The target was a BFN domain-containing protein from Bacillota, possibly a single domain of it: MRISLLSIEGKTYPLVFSLNAAEQIEDEYIPVTKMVDCLLEPEKFKKNSISLVKDIVYIMICEGIRYCTRKEIKQQDGKELILDIPDKESLYEDIGYEDSGILTEAMYSTLVKSKKKESTTK

Starting nanobody (VHH), numbered sequentially along the chain: QGQLVESGGGLVQPGGSLRLSCADAGDISKAIFMAWYRQAPGKERELVARIPIESSIYQADFVKGRFTISRDNAKSTLYLQMNSLKPEDTAMYYCARQDFGFGSELYWGQGTRVTVSA

Structure prediction before any mutation:
Amino acid sequence: MRISLLSIEGKTYPLVFSLNAAEQIEDEYIPVTKMVDCLLEPEKFKKNSISLVKDIVYIMICEGIRYCTRKEIKQQDGKELILDIPDKESLYEDIGYEDSGILTEAMYSTLVKSKKKESTTK
Amino acid sequence: QGQLVESGGGLVQPGGSLRLSCADAGDISKAIFMAWYRQAPGKERELVARIPIESSIYQADFVKGRFTISRDNAKSTLYLQMNSLKPEDTAMYYCARQDFGFGSELYWGQGTRVTVSA
Repeated sequence: MRISLLSIEGKTYPLVFSLNAAEQIEDEYIPVTKMVDCLLEPEKFKKNSISLVKDIVYIMICEGIRYCTRKEIKQQDGKELILDIPDKESLYEDIGYEDSGILTEAMYSTLVKSKKKESTTK
Repeated sequence: QGQLVESGGGLVQPGGSLRLSCADAGDISKAIFMAWYRQAPGKERELVARIPIESSIYQADFVKGRFTISRDNAKSTLYLQMNSLKPEDTAMYYCARQDFGFGSELYWGQGTRVTVSA
């Protein structure tokens, strides 16, 4: 399972797009097939679905924490991971509106993550 | 903040080729995607090709196999190689950029004109 990272003021959270995350997002929000299009085609999707992106990212973080806890993954890319599930409101209190790009970027990378370019594995 | 500047348009005969360039003063590797759109007289602007920061290129069916989108991050430049041009490719061609973040909108260049006629 590929793990994406989101760092907020020195705290690094893992994000995972598991089947459990996908199921929860589809049940509560939008079809999985529309998630990337929401980010790539803002004209079609009412460009500022702030609540939607925050909720999706939070689901991915919770699944990332559960995954890393089960697999005993405590660090990645030289950064210690936060493995306590954060309170959703507190998580986003430290992200200014002008810095929201880290959130949409983390969502995008988690959804479309491909093999790393610098990886030596075939 | 950044400004997109297209170049390389012009008049070309059917079957000919052109290479469009789009220089961006900002770092294009930070855009969620870069794209080429076109608008023919009397028609709406339409997506021609899109190249995301990750490697999932989209091409519209009407240009499939004839146009190639690419980018050079070191030069902060987006390209559109157009081959086997047809009169129906005549349009204004626009470079577009989408950044990450809430409230981000497509950021457009001024366009470069491509005319394909005998």

All structures and effects described here were computed, and none was confirmed by experiment.

The first step, Phe100Tyr in CDR3, was predicted to be tolerated, with no clear gain or loss. Both rings lay against target Gly101, Thr104, Glu105 and Tyr108, although the binder's pose shifted. This helical surface apparently had room for the hydroxyl without rewarding it. The starting design remained the incumbent, the best design so far and the basis for the next edit.

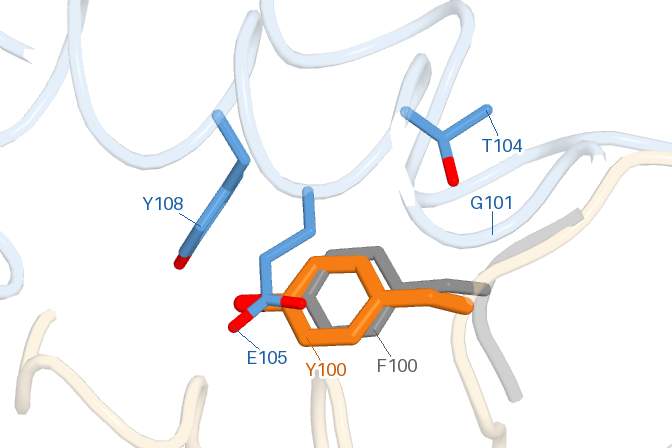
Phe100Tyr, with the old side chain in gray, the new one in orange, and target Gly101, Thr104, Glu105 and Tyr108 in blue. In every panel, a dashed line is a polar contact in that particular model; only those that persist from model to model count as bonds in the text.

Phe100Arg was computed to be strongly unfavorable and was dropped. Where phenylalanine had covered the target helix, the arginine variant could not be placed reliably. A flexible, charged chain was probably a poor substitute for a flat ring, even with target Glu105 nearby.

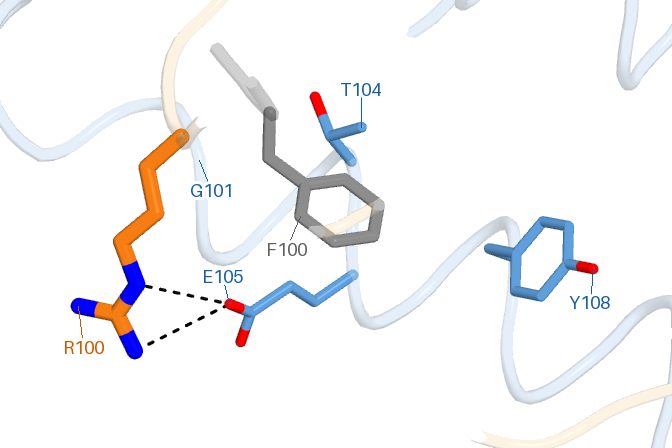
Phe100Arg beside target Gly101, Thr104, Glu105 and Tyr108.

Glu105Ile, in the binder's CDR3, was predicted to be neutral and was not kept. Neither side chain made a consistent contact with the target. The pose moved and binder Arg50 gained packing against its salt-bridge partner, target Glu41, to no evident benefit.

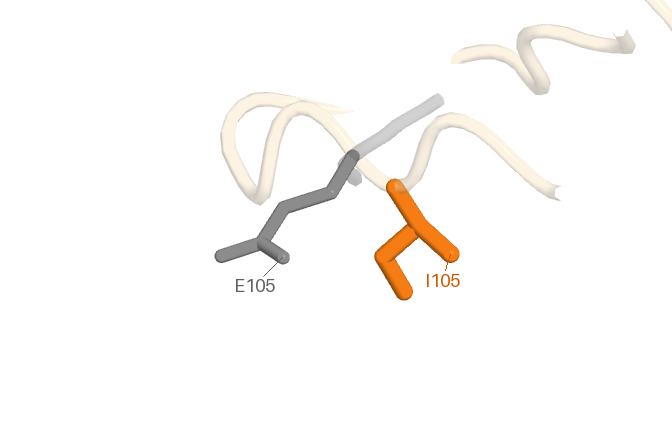
Binder Glu105Ile, with the old binder laid onto the new pose and no target residue near enough to draw.

The calculation strongly favored Gln98Arg in CDR3, and this variant became the incumbent. Glutamine had no lasting contact with the target. Arginine formed a salt bridge with target Glu43, rested against Pro42 and hydrogen-bonded to the backbone of Leu40. Its length and positive charge seemed well matched to this acidic stretch. Elsewhere, binder Ile53 gained a backbone hydrogen bond to target Tyr108.

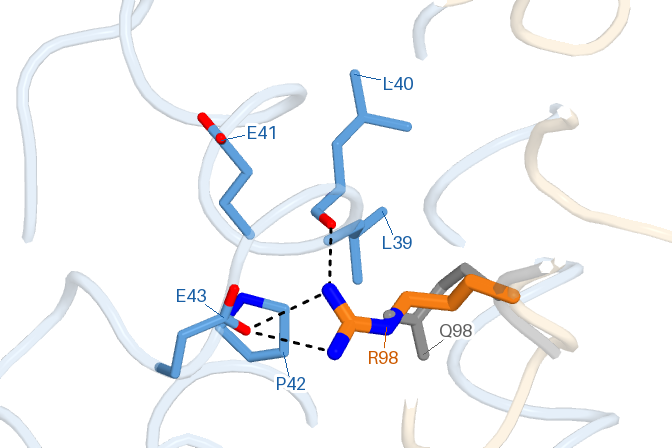
Gln98Arg with the target segment from Leu39 to Glu43.

Phe100Val was predicted to be severely damaging. The ring's contacts with target Gly101, Thor104, Glu105 and Tyr108 gave way to a complex with no dependable arrangement. Valine is hydrophobic but was probably too short to span this patch, and Phe100 stayed.

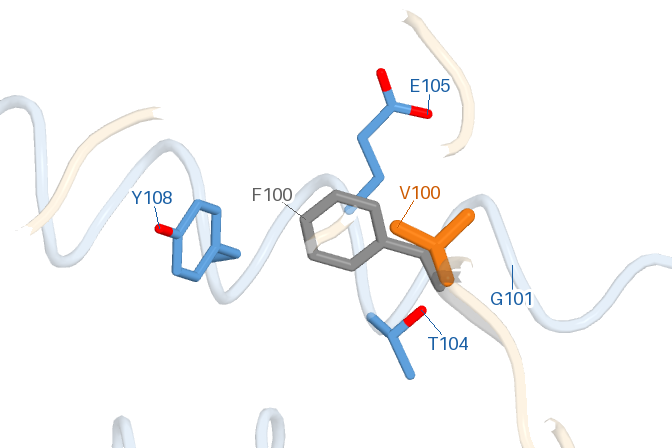
Phe100Val against target Gly101, Thor104, Glu105 and Tyr108.

Phe102Ile, also in CDR3, was computed to be favorable and joined Arg98 in the incumbent. Phenylalanine had touched target Ile50, Val53, Tyr97, Ser100 and Thr104. Isoleucine gave up Tyr97 and Thr104, added Ser49 and kept the rest, including the backbone hydrogen bond to Ser100. A compact, branched side chain may have fitted the hydrophobic site around Ile50 and Val53 more comfortably than a ring.

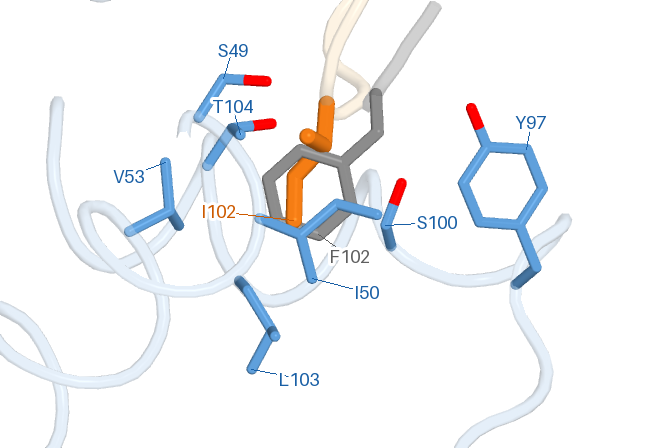
Phe102Ile among target Ser49, Ile50, Val53, Tyr97, Ser100 and Thor104.

Phe100Gly was heavily disfavored by the calculation and was discarded. With no side chain left to cover the target helix from Gly101 to Tyr108, the binder's placement became uncertain. Together with the arginine, valine and tyrosine results, this suggested that the position needed an aromatic ring.

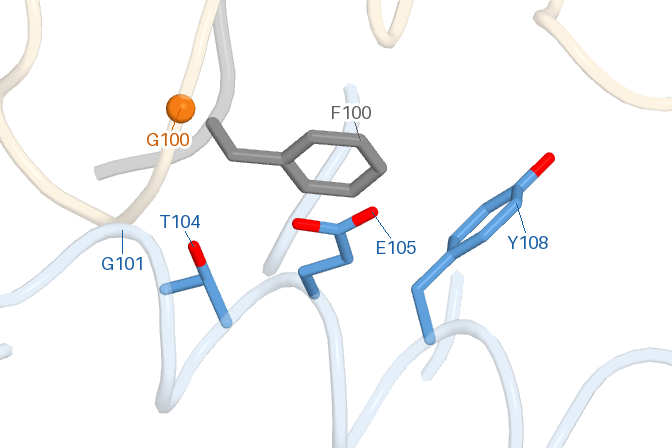
Phe100Gly laid onto the earlier design's pose, with target Gly101, Thr104, Glu105 and Tyr108.

Ile102Trp was computed to be unfavorable, so isoleucine stayed. Tryptophan lost target Ser49 but reached Tyr97, Leu103 and Thor104 and added a hydrogen bond to Ser100, while binder Ser55 lost contact with target Val112. As with phenylalanine, wider contact did not mean a better design, perhaps because the bulky ring altered how the rest of the binder sat.

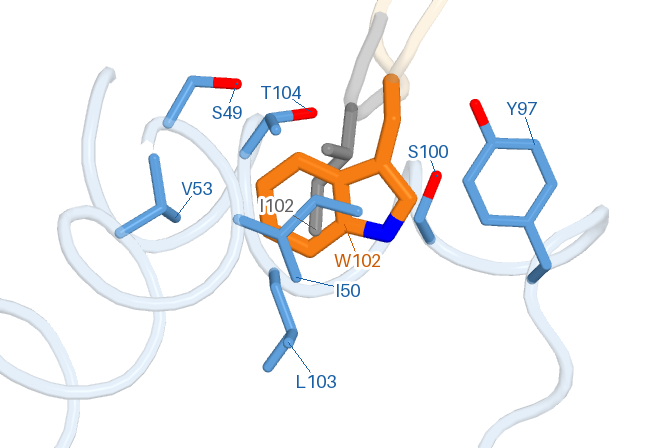
Ile102Trp with target Ser49, Ile50, Val53, Tyr97, Ser100, Leu103 and Thor104.

The next step, Ile102Ser, was predicted to be highly damaging and was rejected. Serine made backbone hydrogen bonds to target Tyr97 and Ser100, but of isoleucine's packing partners it retained only Ile50. A small polar group probably left the hydrophobic site underfilled, which cost more than oversized rings had.

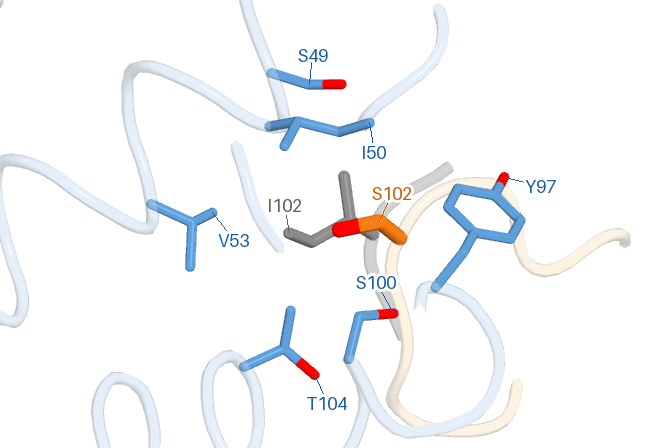
Ile102Ser near target Ser49, Ile50, Val53, Tyr97 and Ser100.

The calculation strongly disfavored Arg98Tyr, and arginine was retained. Tyrosine still touched target Pro42 but lost the salt bridge with Glu43 and the hydrogen bond to the Leu40 backbone. Other contacts rearranged: binder Arg50 lost its salt bridge with target Glu41, while binder Phe33 and Glu54 gained contacts with target Pro42 and Tyr108, respectively. Since glutamine had also fared poorly, arginine's charge and hydrogen bonding seemed to matter more than bulk.

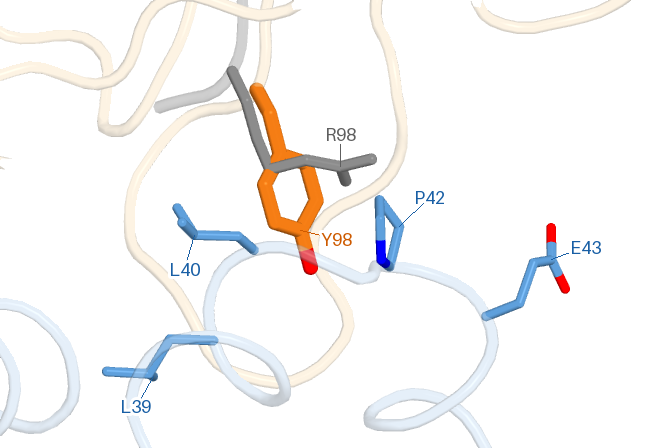
Arg98Tyr beside target Leu39, Leu40, Pro42 and Glu43.

Gly101Pro, in the binder's CDR3, was computed to be very unfavorable and was set aside. Glycine had made a backbone hydrogen bond to target Thr104, whereas the variant had no reliable pose. Proline lacks an amide hydrogen and restricts the backbone, and either feature could have disrupted the loop.

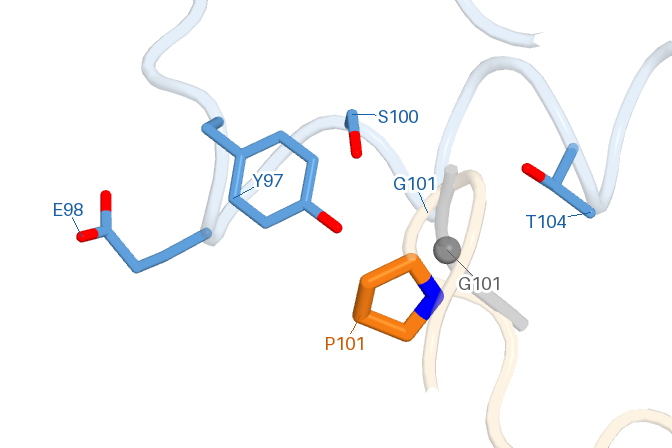
Binder Gly101Pro with target Tyr97, Glu98, Ser100, Gly101 and Thor104.

In CDR2, Glu54Leu was predicted to be damaging and was not adopted. Glutamate had only grazed target Tyr108, Val112 and Lys113, and leucine was similarly marginal against Tyr108, Ser109 and Val112. These faint contacts did not explain the result, though losing a negative charge near the target's lysine-rich segment may have contributed.

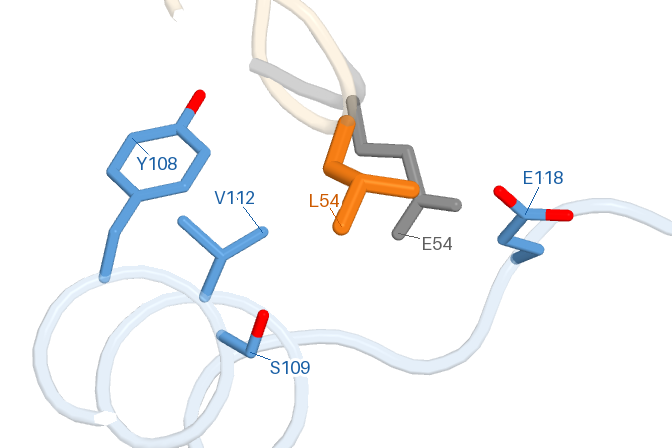
Glu54Leu near target Tyr108, Ser109, Val112 and Glu118.

Pro52Val, in the same loop, was disfavored by the calculation, leaving the incumbent unchanged. Valine kept proline's contact with target Leu40 and added Tyr108, but binder Ser55 parted from target Val112. The added hydrophobic contact may not have repaid a disturbance of the loop.

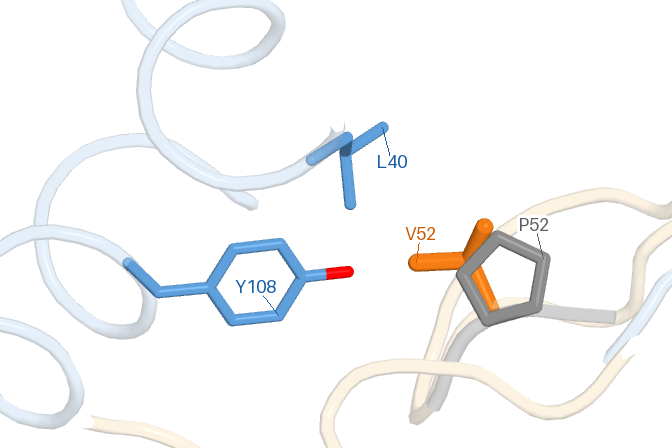
Pro52Val with target Leu40 and Tyr108.

Binder Gly101Val was predicted to be severely damaging and was dropped. Valine leaned on target Tyr97, and the backbone hydrogen bond to target Thr104 passed to binder Phe100. Target Tyr108 lost its packing with Phe100 and its hydrogen bond with binder Ile53, and binder Pro52 left target Leu40. Taken with the proline result, this suggested that the loop needed glycine's small size or backbone freedom.

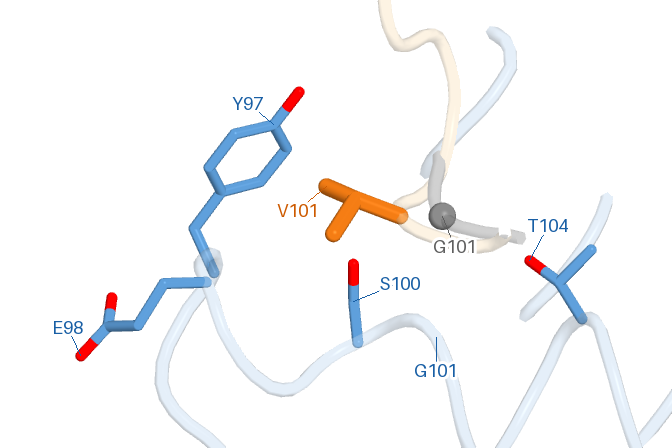
Binder Gly101Val among target Tyr97, Glu98, Ser100, Gly101 and Thor104.

Glu54Val was computed to be unfavorable, and glutamate stayed. Valine turned glancing contacts with target Tyr108 and Val112 into closer packing. However, binder Pro52 lost target Leu40 and binder Ile53 lost its backbone hydrogen bond to Tyr108, so the local gain may have come at its neighbors' expense.

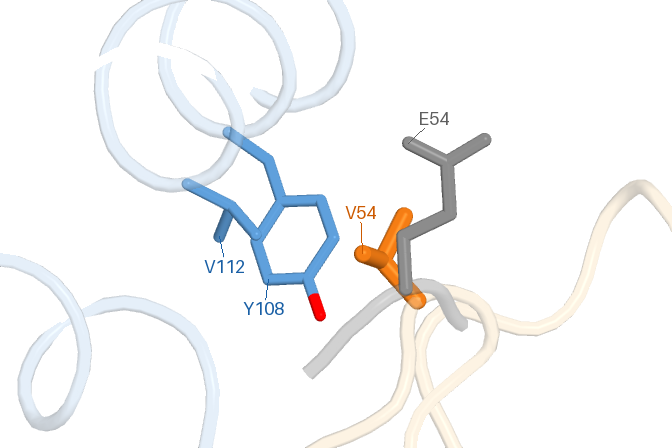
Glu54Val against target Tyr108 and Val112.

Glu54Ile was disfavored by the calculation and was not kept. Isoleucine settled against target Tyr108, but binder Ile53 lost both its packing and its hydrogen bond there, and Pro52 again lost target Leu40. Leucine, valine and isoleucine had all fallen short, pointing to a preference for a polar residue at position 54.

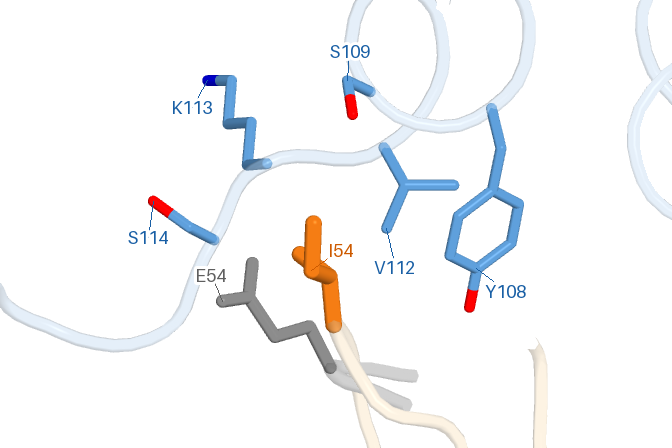
Glu54Ile with target Tyr108, Ser109, Val112, Lys113 and Ser114.

Pro52Glu was predicted to be advantageous and was carried into the incumbent. Glutamate preserved the contact with target Leu40 and hydrogen-bonded to Tyr108, which the proline and valine side chains could not do. Binder Glu54 also packed against target Tyr108 and Val112 and gained a hydrogen bond to the Lys115 backbone. The new polar contacts, perhaps helped by a freer loop, appeared to outweigh the loss of binder Ile53's backbone bond to Tyr108 and binder Ser55's contact with Val112.

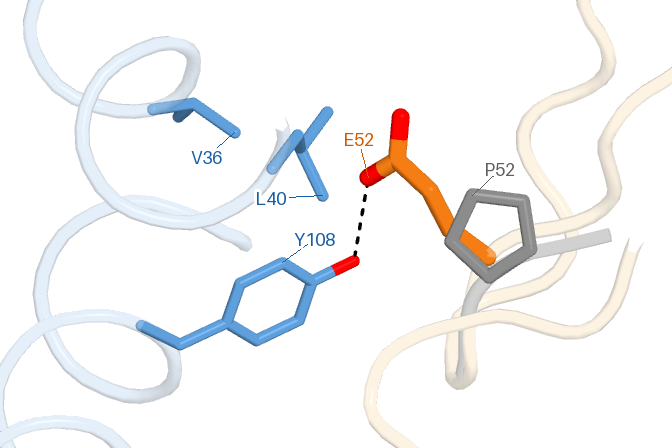
Pro52Glu beside target Val36, Leu40 and Tyr108.

Glu54Gln was predicted to be tolerated, performing about as well as the incumbent without replacing it. Glutamine kept the packing against target Tyr108, Val112 and Ser114 and the hydrogen bond to the Lys115 backbone, and added a hydrogen bond to Ser114. With Glu52 present, at least, length and polarity seemed more important here than negative charge.

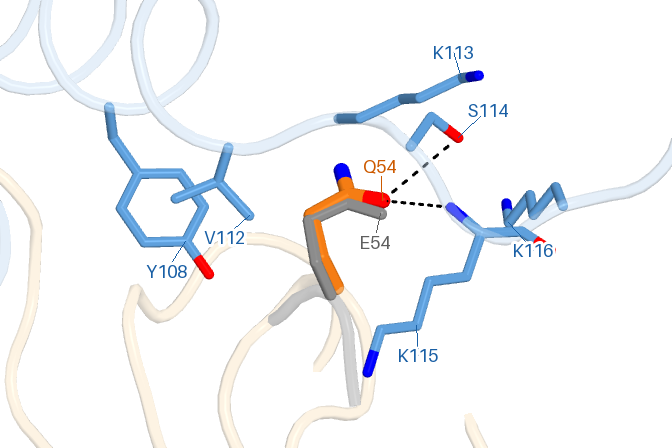
Glu54Gln with target Tyr108 and the segment from Val112 to Lys116.

The best design overall combined Gln98Arg + Phe102Ile + Pro52Glu. The calculation strongly favored it over the start, and its interface was predicted with confidence.

Its sequence was: QGQLVESGGGLVQPGGSLRLSCADAGDISKAIFMAWYRQAPGKERELVARIEIESSIYQADFVKGRFTISRDNAKSTLYLQMNSLKPEDTAMYYCARRDFGIGSELYWGQGTRVTVSA

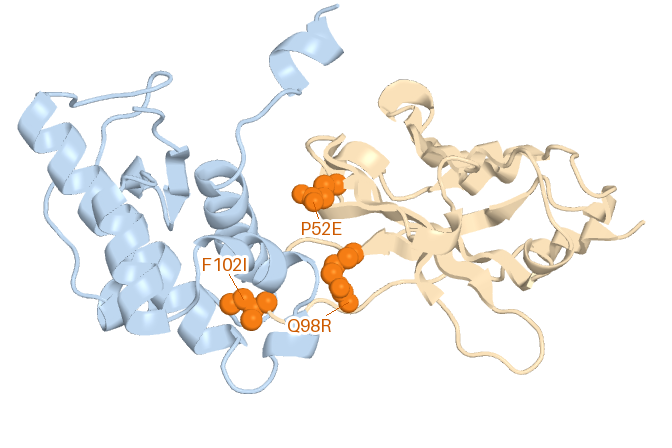
The final complex, with the target in pale blue, the binder in pale orange and the side chains that differ from the start as orange spheres.

Against this target, the predictions favored an interface carried largely by CDR3. Binder position 98 did best with arginine, reaching target Glu43 and the Leu40 backbone. Position 100 called for an aromatic ring, phenylalanine or tyrosine, across the target helix from Gly101 to Tyr108. Position 101 favored glycine, bonded through its backbone to target Thr104, and position 102 favored a medium-sized hydrophobic residue, isoleucine, against target Ile50 and Val53.

In CDR2, the predictions preferred polar side chains that could both pack and hydrogen-bond: glutamate at 52, facing target Leu40 and Tyr108, and glutamate or glutamine at 54, reaching the target's Lys115 backbone. Binder Ile32, Phe33 and Ile53 supplied further hydrophobic contact around target Leu39, Leu40 and Tyr108, but were never varied.

The calculation most strongly disfavored nonaromatic residues at binder position 100, proline or valine at 101, serine at 102, and glutamine or tyrosine at 98. Aromatic rings at 102, valine at 52 and aliphatic residues at 54 carried smaller but clear predicted costs, even where they added local contacts.